The target was a DUF4240 domain-containing protein from Actinomycetes.

Target sequence: MTDDGRRDLARMRASARVWPELRCEPGPDAGFPEDVNFERRAEVLRALQHDRRPGDLELVRWLLAQEVAQCRRSWGLAEETQLAGYLLAEYRQVEDVWLQWDLKSANFDTQCGYDGLYLVAAGVTATIEFVRASEHADRDAVLAYLHNADGVPEWSEPELAAWFAARREWFPATPG

Starting antibody Fv, numbered sequentially along each chain: VH: QVQLQHSGGGLEQPGGSLRISCAASGFTLSNHAMSWVRQAPGKGLQWVSTIAGNGGSTHYADSVRGRFTVSRDTSKNMVYLQMNSLRVEDTALYYCVKFGDSEDFWGQGTLVTVSS VL: DIQMTQSPATLSVSPGETVTLSCRASQSVVNFLAWYRHKAGQAPMILVSGATTLNSGAPARFSGSGYGTEFTLTITSLQSEDFAVYYCLQHRNFPLTFGQGTKVEVK

This is the structural model for those sequences.
């Protein structure tokens, strides 16, 4: 976390017109799909990790959407991409299942390394009920993903609680 | 140009230990899951292990869990598979693999033979 | 563990024929399924990802279909390099699992 990340966060909190300055954007050398703003967003995400506010929900949603765009254009799963998902998960909103699914399914590395528990951050039962009632294009894919071969939820509420505890240790709110 | 280069391998006795290695070039390991896949003589492909990027979790096939350890050294761009308590059934050609959506990268494999 | 079952085990065909290979999962893998061609002495080559997406390096004669538990790979107008073993791989859940393979051999 740097002074630049804290400055960008403050600017982004002050006006959504700033946000496009950090959008996922390929570089001038298009031979390899590189996101020119990845490091700037990473610094903002690290600043958010240590200064979380209830009013940041839309900003965190926007930042995670940029990580999805980056992962769809490239391969890999960066630690800061996982941080973005974790920061969103702590808001516990059922409707964010769709954005979490977009990241989970974005490339092979996210499919392997991005935890399925991000999808049910608002609660296992609550998330399944929300998805079942939805008309989203990914409804059936997500419902199938959230259940095992026996047709019961893949994860339990105790597993979700333990997962959050582990994520908080990995991404502590206090600089260590 | 992405390349995966194997080292290690060879002959070992049942109960013995061996470490095989994979050097990656053309990309930085830190953000990527890296996998080991093996093929025993006359058999199909079998996934062995994956280490996810950025301090992520490790995963193992049931047949090797508790005996094999996958690890990496990002400063050297290396992936390792430590194989302990070797069995005859572990005899195979071992591939280091970067699975991807648009393209996979596979090493040429290193042979591990376990026999008495 | 999700088991992947391929059929047929062996397929004897002539060059130029169209063939369909099957892969069945013991539980839903959604679309987290890839197809590989493996020729002796070479590393496996990915053909299809996401059940239906042709890999950029794969010949246009390959196509994948399916969702959930039932998947197929279709090869139109078989070429000499297509006589090989084909594997499906699920990557929805760890452990990752390959099917046992389908050998496509010349008649």
């Amino acid at each position: 976390m740097t002074d630049d990340g804290r400055r960008d966060l403050a600017r982004m909190r002050a006006s959504a017109r700033v946000w496009p300055e950090l959008r996922c954007e390929p570089g001038p050398d298009a031979g390899f799909p590189e996101d020119v703003n990845f490091e700037r967003r990473a610094e903002v995400l690290r600043a958010l990790q240590h200064d979380r506010r209830p009013g940041d929900l839309e900003l965190v949603r926007w930042l995670l959407a940029q990580e999805v765009a980056q992962c769809r254009r490239s391969w890999g799963l960066a630690e800061e991409t996982q941080l973005a998902g974790y920061l969103l998960a702590e808001y516990r909103q059922v409707e964010d299942v769709w954005l979490q699914w977009d990241l989970k399914s974005a490339n092979f590395d996210t499919q392997c390394g991005y935890d399925g528990l991000y999808l049910v951050a608002a609660g296992v039962t609550a998330t399944i009920e929300f998805v079942r009632a939805s008309e989203h294009a990914d409804r059936d894919a997500v419902l199938a993903y959230l259940h095992n071969a026996d047709g019961v939820p893949e994860w339990s509420e105790p597993e979700l609680a333990a997962w959050f505890a582990a994520r908080r240790e990995w991404f502590p709110a206090t600089p260590g | 140009q992405v390349q995966l280069q194997h080292s290690g391998g060879g002959l070992e006795q049942p109960g013995g230990s061996l470490r095989i290695s994979c050097a990656a070039s053309g990309f930085t390991l830190s953000n990527h899951a890296m996998s080991w896949v093996r093929q025993a003589p006359g058999k199909g492909l079998q996934w062995v292990s994956t280490i996810a990027g950025n301090g992520g979790s490790t995963h193992y096939a049931d047949s090797v869990r508790g005996r094999f350890t996958v690890s990496r050294d990002t400063s050297k761009n290396m992936v390792y598979l430590q194989m302990n308590s070797l069995r005859v059934e572990d005899t195979a050609l071992y591939y280091c693999v970067k699975f991807g959506d648009s393209e996979d990268f596979w090493g040429q494999g290193t042979l591990v033979t376990v026999s008495s | 563990d999700i088991q992947m079952t391929q059929s047929p085990a062996t397929l004897s065909v002539s060059p130029g024929e169209t063939v369909t290979l099957s892969c069945r999962a013991s539980q839903s893998v959604v679309n987290f399924l890839a197809w590989y061609r493996h020729k002796a002495g070479q590393a496996p080559m990915i053909l299809v990802s996401g059940a239906t997406t042709l890999n950029s390096g794969a010949p246009a004669r390959f196509s994948g279909s399916g969702y959930g538990t039932e998947f197929t790979l279709t090869i139109t107008s078989l070429q000499s390099e297509d006589f090989a073993v084909y594997y499906c791989l699920q990557h929805r859940n760890f452990p990752l699992t390959f099917g046992q393979g389908t050998k496509v051999e010349v008649k």

All structures and binding outcomes were computed predictions, not measurements.

## Variant 1: light-chain Val30Ile

Light-chain Val30 touched target Trp101, Ala141, Ala144 and Tyr145. In the model, Val30Ile appeared to leave binding no better or worse, and the parent was kept. Isoleucine retained target Ala141 and Tyr145, but light-chain Tyr67 lost its hold on target Ala141. The extra bulk apparently just reshuffled contacts.

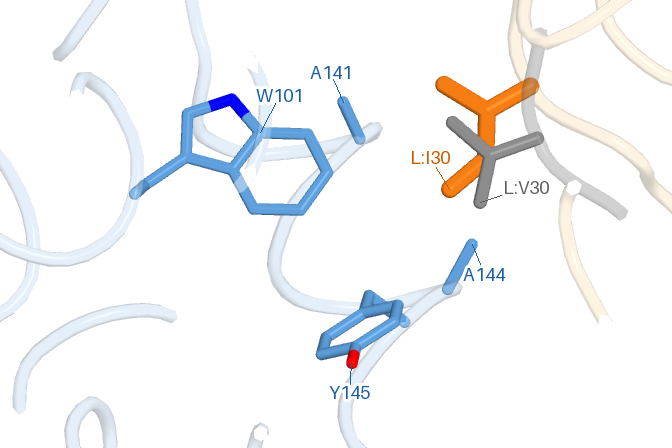
Light-chain Val30Ile, old side chain gray and new orange, with target Trp101, Ala141, Ala144 and Tyr145 in blue. Only one of the repeated predictions is pictured each time, with dashes for its possible hydrogen bonds; the text follows the consensus of the predictions, so the two can differ.

## Variant 2: heavy-chain Asp101Asn

Heavy-chain Asp101 lay against target Asn107 and Phe108, hydrogen-bonding to the latter's backbone. With Asp101Asn, predicted binding rose, and this variant became the parent. Asparagine stayed against target Asn107 and bonded to the target Arg72 backbone, while light-chain Leu96 reached target Phe108. Shedding a negative charge beside the target loop carrying Asp109 may have helped.

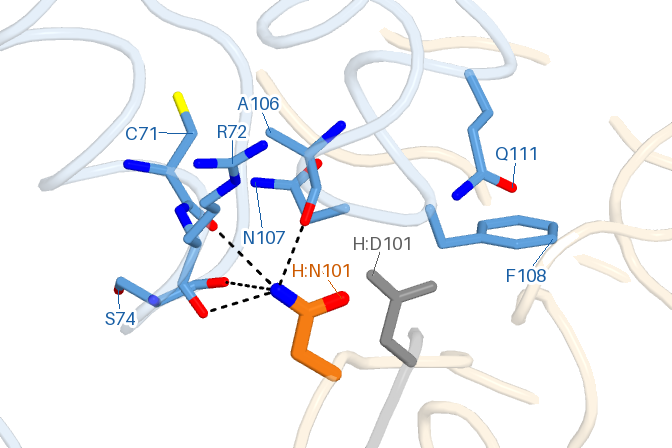
Heavy-chain Asp101Asn with target Arg72, Asn107 and Phe108.

## Variant 3: heavy-chain Asn31Ile/Asn101Thr

Heavy-chain Asn31 shared a backbone hydrogen bond with target Leu77, and heavy-chain Asn101 engaged target Arg72 and Asn107. According to the model, the pair likely diminished binding, and it was dropped. Isoleucine preserved its backbone bond, but threonine lost the bond to target Arg72. That loss may have mattered, though neither mutation was tested alone.

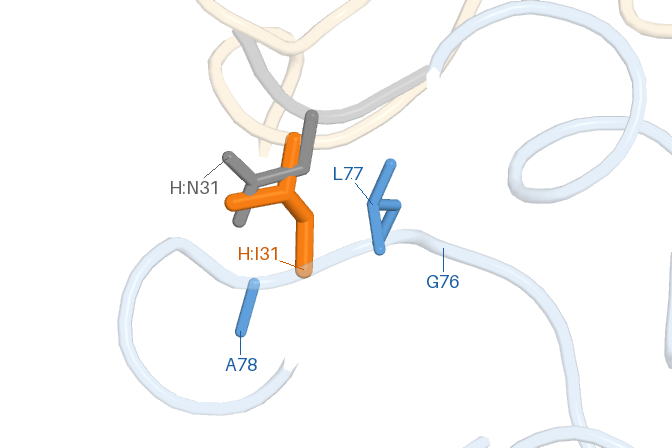
Heavy-chain Asn31Ile with target Gly76, Leu77 and Ala78.

## Variant 4: heavy-chain Phe99Trp

Heavy-chain Phe99 rested against target Phe108. The Phe99Trp variant was expected to bind far more weakly than the parent and was discarded. No reliable complex emerged, so its contacts were unknown. The larger ring may not have fitted beside target Phe108.

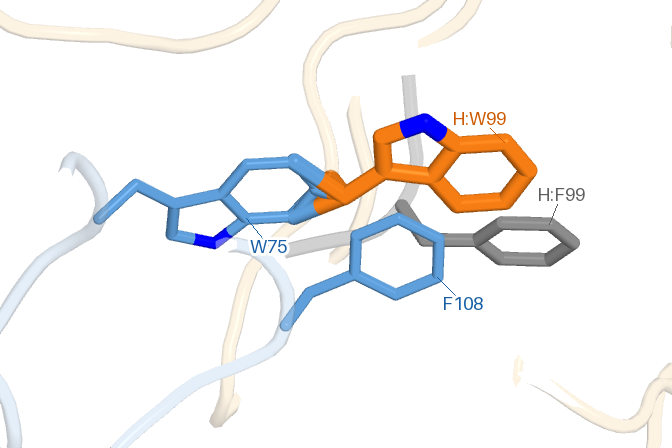
Heavy-chain Phe99Trp with target Trp75 and Phe108.

## Variant 5: light-chain His91Gln

Light-chain His91 touched target Phe108 and hydrogen-bonded to target Gln111. The mutation seemed to do nothing to predicted binding, so the parent stayed. Glutamine kept the packing but lost the hydrogen bond, suggesting that the bond contributed little.

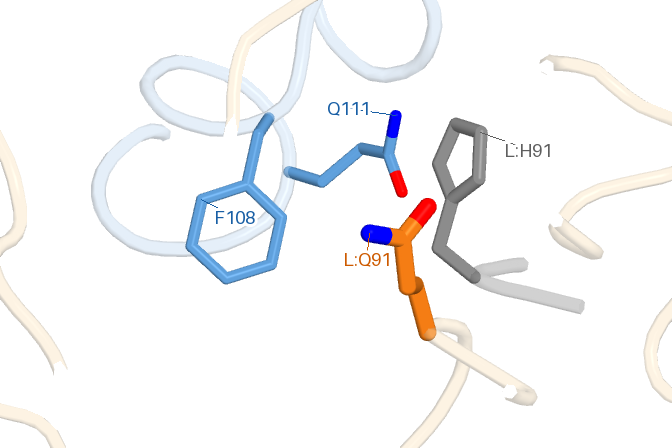
Light-chain His91Gln with target Phe108 and Gln111.

## Variant 6: heavy-chain Thr50Glu

Heavy-chain Thr50 also contacted target Phe108. The computed verdict on Thr50Glu was an equivalent binder, and it was not adopted. Glutamate only grazed target Phe108 and Cys112. Gains and losses elsewhere may have balanced out.

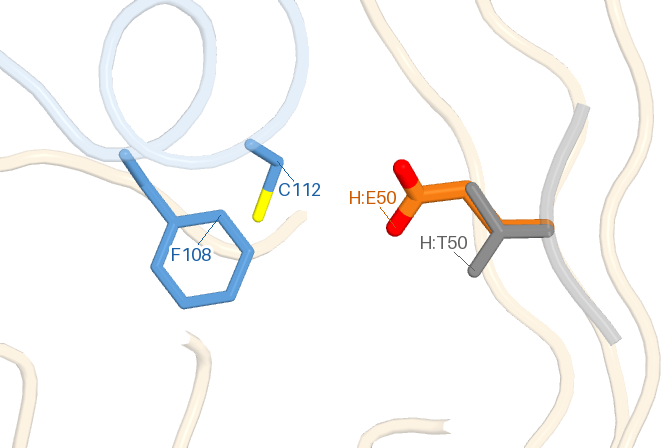
Heavy-chain Thr50Glu with target Phe108 and Cys112, the parent overlaid on the new pose.

## Variant 7: heavy-chain Phe99Arg/Phe105Lys

Heavy-chain Phe99 and Phe105 met target Phe108 and Trp75, respectively. In the model, the pair appeared to leave binding far worse, and it was rejected. The antibody could not be placed with confidence. Flexible, charged side chains probably suited these aromatic partners poorly, although their effects were not separated.

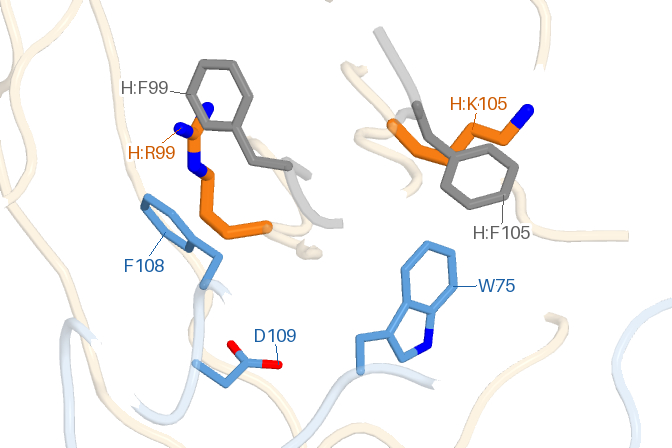
Heavy-chain Phe99Arg/Phe105Lys with target Trp75, Phe108 and Asp109.

## Variant 8: heavy-chain His32Tyr/Lys98Ser

Both original residues touched target Trp75, and the lysine formed a salt bridge with target Asp109. With both mutated, modelled binding dropped sharply, and the parent was retained. Tyrosine reached target Phe32, Trp75 and Gly76, while serine kept target Trp75 but lost the bridge. The missing charge pair was a plausible but unisolated cause.

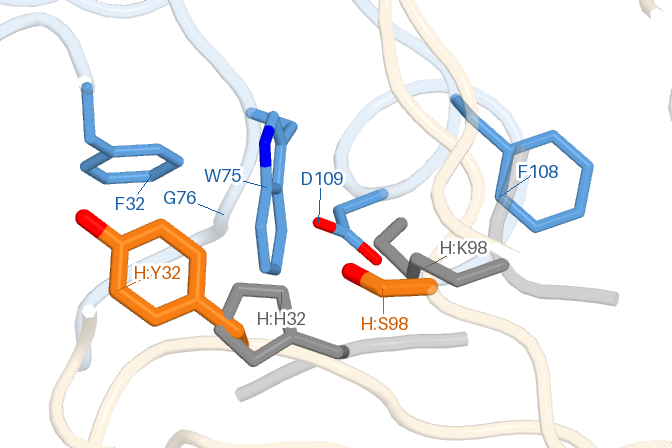
Heavy-chain His32Tyr/Lys98Ser with target Phe32, Trp75, Gly76 and Asp109.

## Variant 9: heavy-chain Ser35Trp/Phe99Trp

Heavy-chain Ser35 brushed target Phe108, the partner of heavy-chain Phe99. The model indicated that the two tryptophans likely diminished binding greatly, and neither was kept. No dependable pose was found. Crowding was again plausible, and since Phe99Trp alone behaved similarly, the effect of Ser35Trp remained unknown.

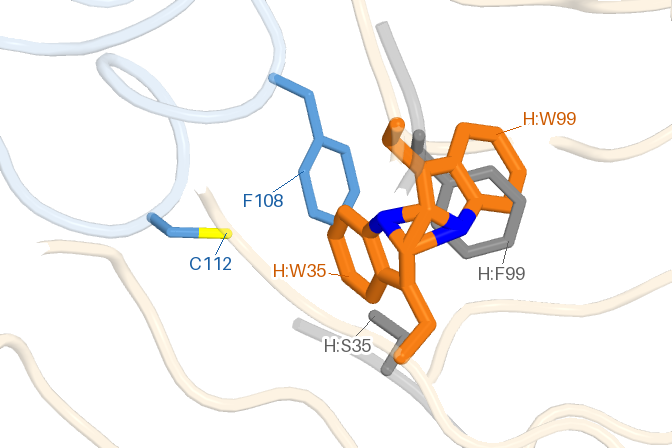
Heavy-chain Ser35Trp/Phe99Trp overlaid on the parent's pose, with target Phe108 and Cys112.

## Variant 10: heavy-chain Ala52Leu

Heavy-chain Ala52 sat against target Cys112. The Ala52Leu variant was expected to bind far more tightly and became the parent. Leucine kept that contact, while light-chain Val30 and His91 gained packing against target Ala144 and Gln111, respectively. A larger hydrophobic side chain may have filled spare space, though the contacts hardly explained so large a gain.

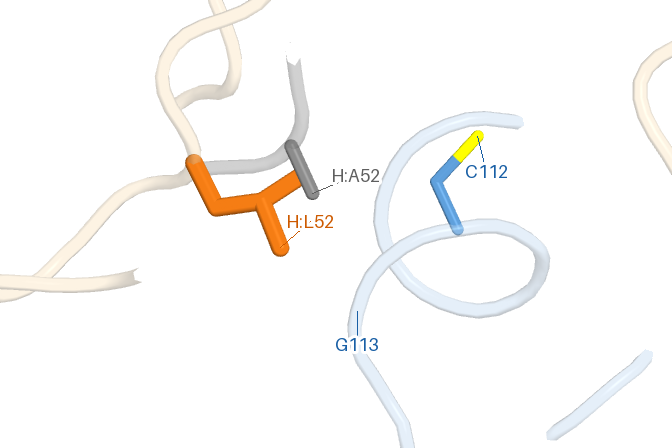
Heavy-chain Ala52Leu with target Cys112 and Gly113.

## Variant 11: heavy-chain Asn101His/light-chain Gln27Leu

Heavy-chain Asn101 bonded to the target Arg72 backbone, and light-chain Gln27 touched target Ala149. The change seemed to hurt predicted binding and was dropped. Histidine bonded to the target Ala106 backbone instead, while leucine kept glutamine's contact. The ring may have fitted less well than asparagine, but either mutation could have been responsible.

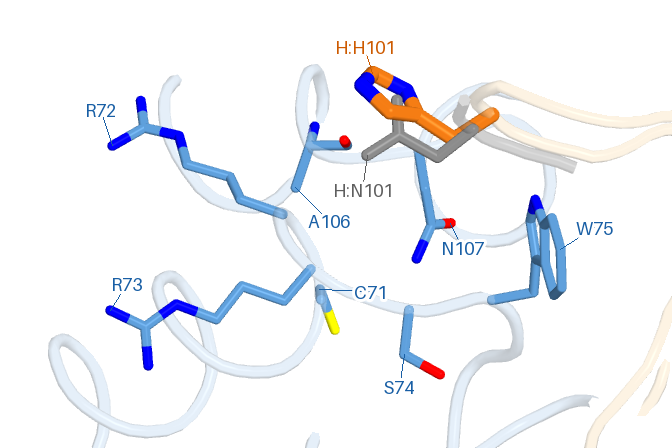
Heavy-chain Asn101His with target Arg72, Ala106 and Asn107.

## Variant 12: heavy-chain Ser102Glu/light-chain Phe32Trp

Heavy-chain Ser102 had no stable target contact, while light-chain Phe32 touched target Trp101, Ser105, Gln111 and Tyr145. The computed verdict was an improved binder, and both mutations were carried forward. Tryptophan kept those partners and added target Lys104, whereas glutamate only skimmed target Trp75. Heavy-chain Lys98 gained a bond to the target Trp75 backbone, and heavy-chain Asn101 switched its bond from target Arg72 to Phe108. The broader ring plausibly covered more of the target helices, but its contribution was not isolated.

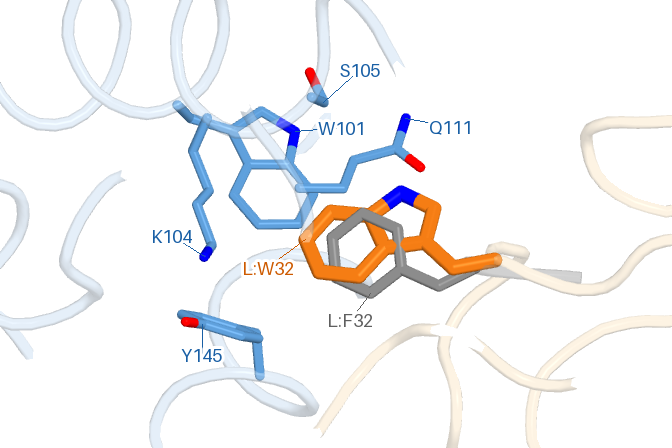
Light-chain Phe32Trp with target Trp101, Lys104, Ser105, Gln111 and Tyr145.

## Variant 13: heavy-chain His32Leu/Asn54Gly

In this parent, heavy-chain His32 touched target Phe32, and heavy-chain Asn54 grazed target Glu79 and Gln82. In the model, the pair appeared to leave binding better, and this variant became the parent. Leucine contacted target Phe32 and Trp75, while glycine made no lasting contact. Hydrophobic packing, a more flexible antibody loop, or both may have helped.

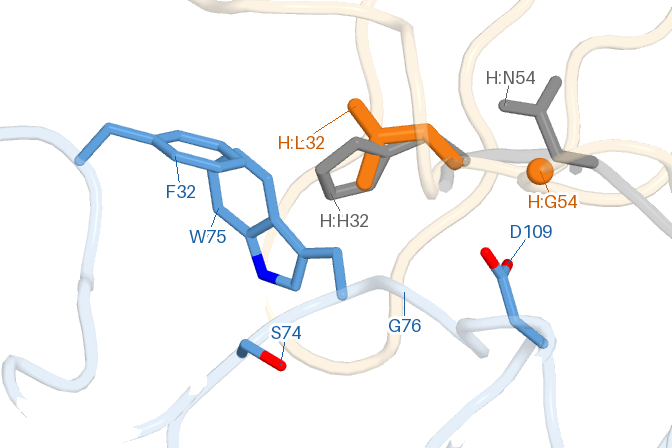
Heavy-chain His32Leu/Asn54Gly with target Phe32, Trp75 and Asp109.

## Variant 14: heavy-chain Glu103Gly/light-chain Val30Ile

Heavy-chain Glu103 scarcely reached target Trp75, and light-chain Val30 touched target Trp101 and Tyr145. With both mutated, predicted binding held steady, and the parent stayed. Glycine remained marginal, while isoleucine traded target Trp101 for Ala141 and Ala144, apparently an even exchange.

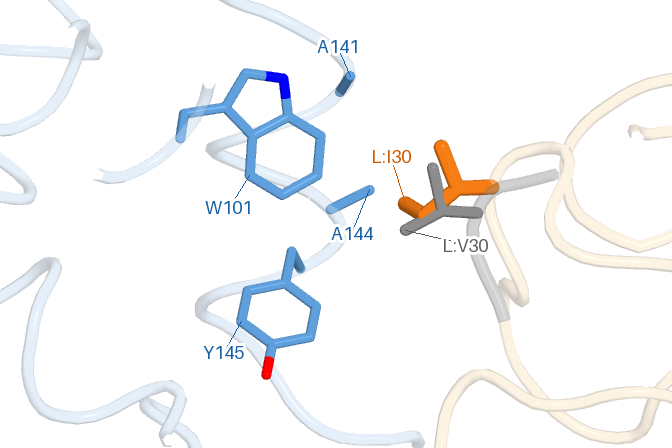
Light-chain Val30Ile with target Trp101, Ala141, Ala144 and Tyr145.

## Variant 15: heavy-chain Asn31Lys/Leu52Arg

Heavy-chain Asn31 engaged target Leu77 and Ala78, and heavy-chain Leu52 now lay against target Gly113. By the model's account, the pair likely diminished binding greatly, and it was rejected. Lysine preserved asparagine's contacts and arginine added a bond to the target Gly113 backbone, but packing on target Phe108 and Asp109 thinned elsewhere. Replacing leucine with a long, charged residue may have disturbed this target loop, though the lysine could also have contributed.

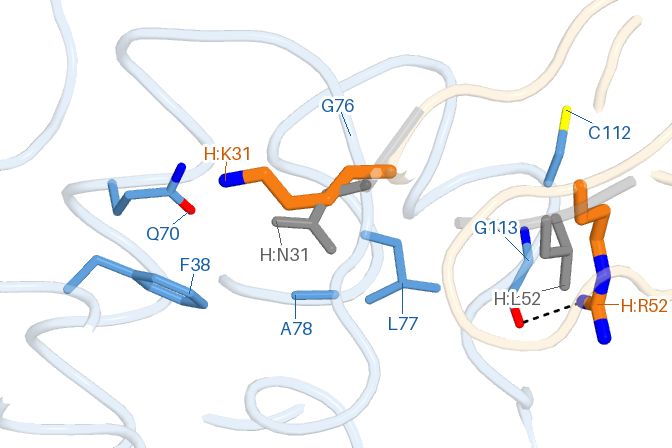
Heavy-chain Asn31Lys/Leu52Arg with target Leu77, Ala78, Cys112 and Gly113.

## Final design

Variant 13 was the best overall, with a confidently modelled interface and far better predicted binding than the start. It carried heavy-chain His32Leu/Ala52Leu/Asn54Gly/Asp101Asn/Ser102Glu and light-chain Phe32Trp.

Final sequence: VH: QVQLQHSGGGLEQPGGSLRISCAASGFTLSNLAMSWVRQAPGKGLQWVSTILGGGGSTHYADSVRGRFTVSRDTSKNMVYLQMNSLRVEDTALYYCVKFGNEEDFWGQGTLVTVSS VL: DIQMTQSPATLSVSPGETVTLSCRASQSVVNWLAWYRHKAGQAPMILVSGATTLNSGAPARFSGSGYGTEFTLTITSLQSEDFAVYYCLQHRNFPLTFGQGTKVEVK

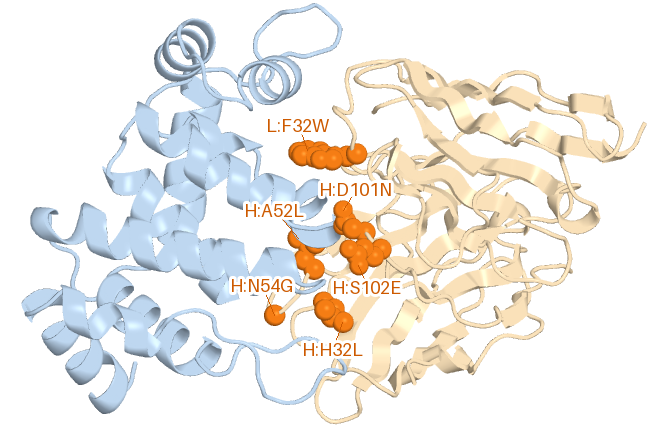
The final complex, with the target pale blue, the antibody pale orange and mutated side chains as orange spheres.

## What the predictions favored

The predictions favored a close fit around the target loop from Asn107 to Gly113. On the heavy chain, this meant aromatic Phe99 against target Phe108, positive Lys98 paired with target Asp109, neutral, polar Asn101, and hydrophobic Leu52 beside target Cys112 and Gly113. Paired mutations gave less direct support to heavy-chain Leu32 against target Phe32 and Trp75, and to a broad aromatic at light-chain position 32 against target Trp101, Lys104 and Tyr145.

The substitutions tried at light-chain positions 30 and 91 and heavy-chain positions 50 and 103 made little predicted difference. The predictions argued against enlarging heavy-chain Phe99 and, from pairs only, against losing heavy-chain Lys98, replacing heavy-chain Asn101 with threonine or histidine, or putting positive charges at hydrophobic contacts.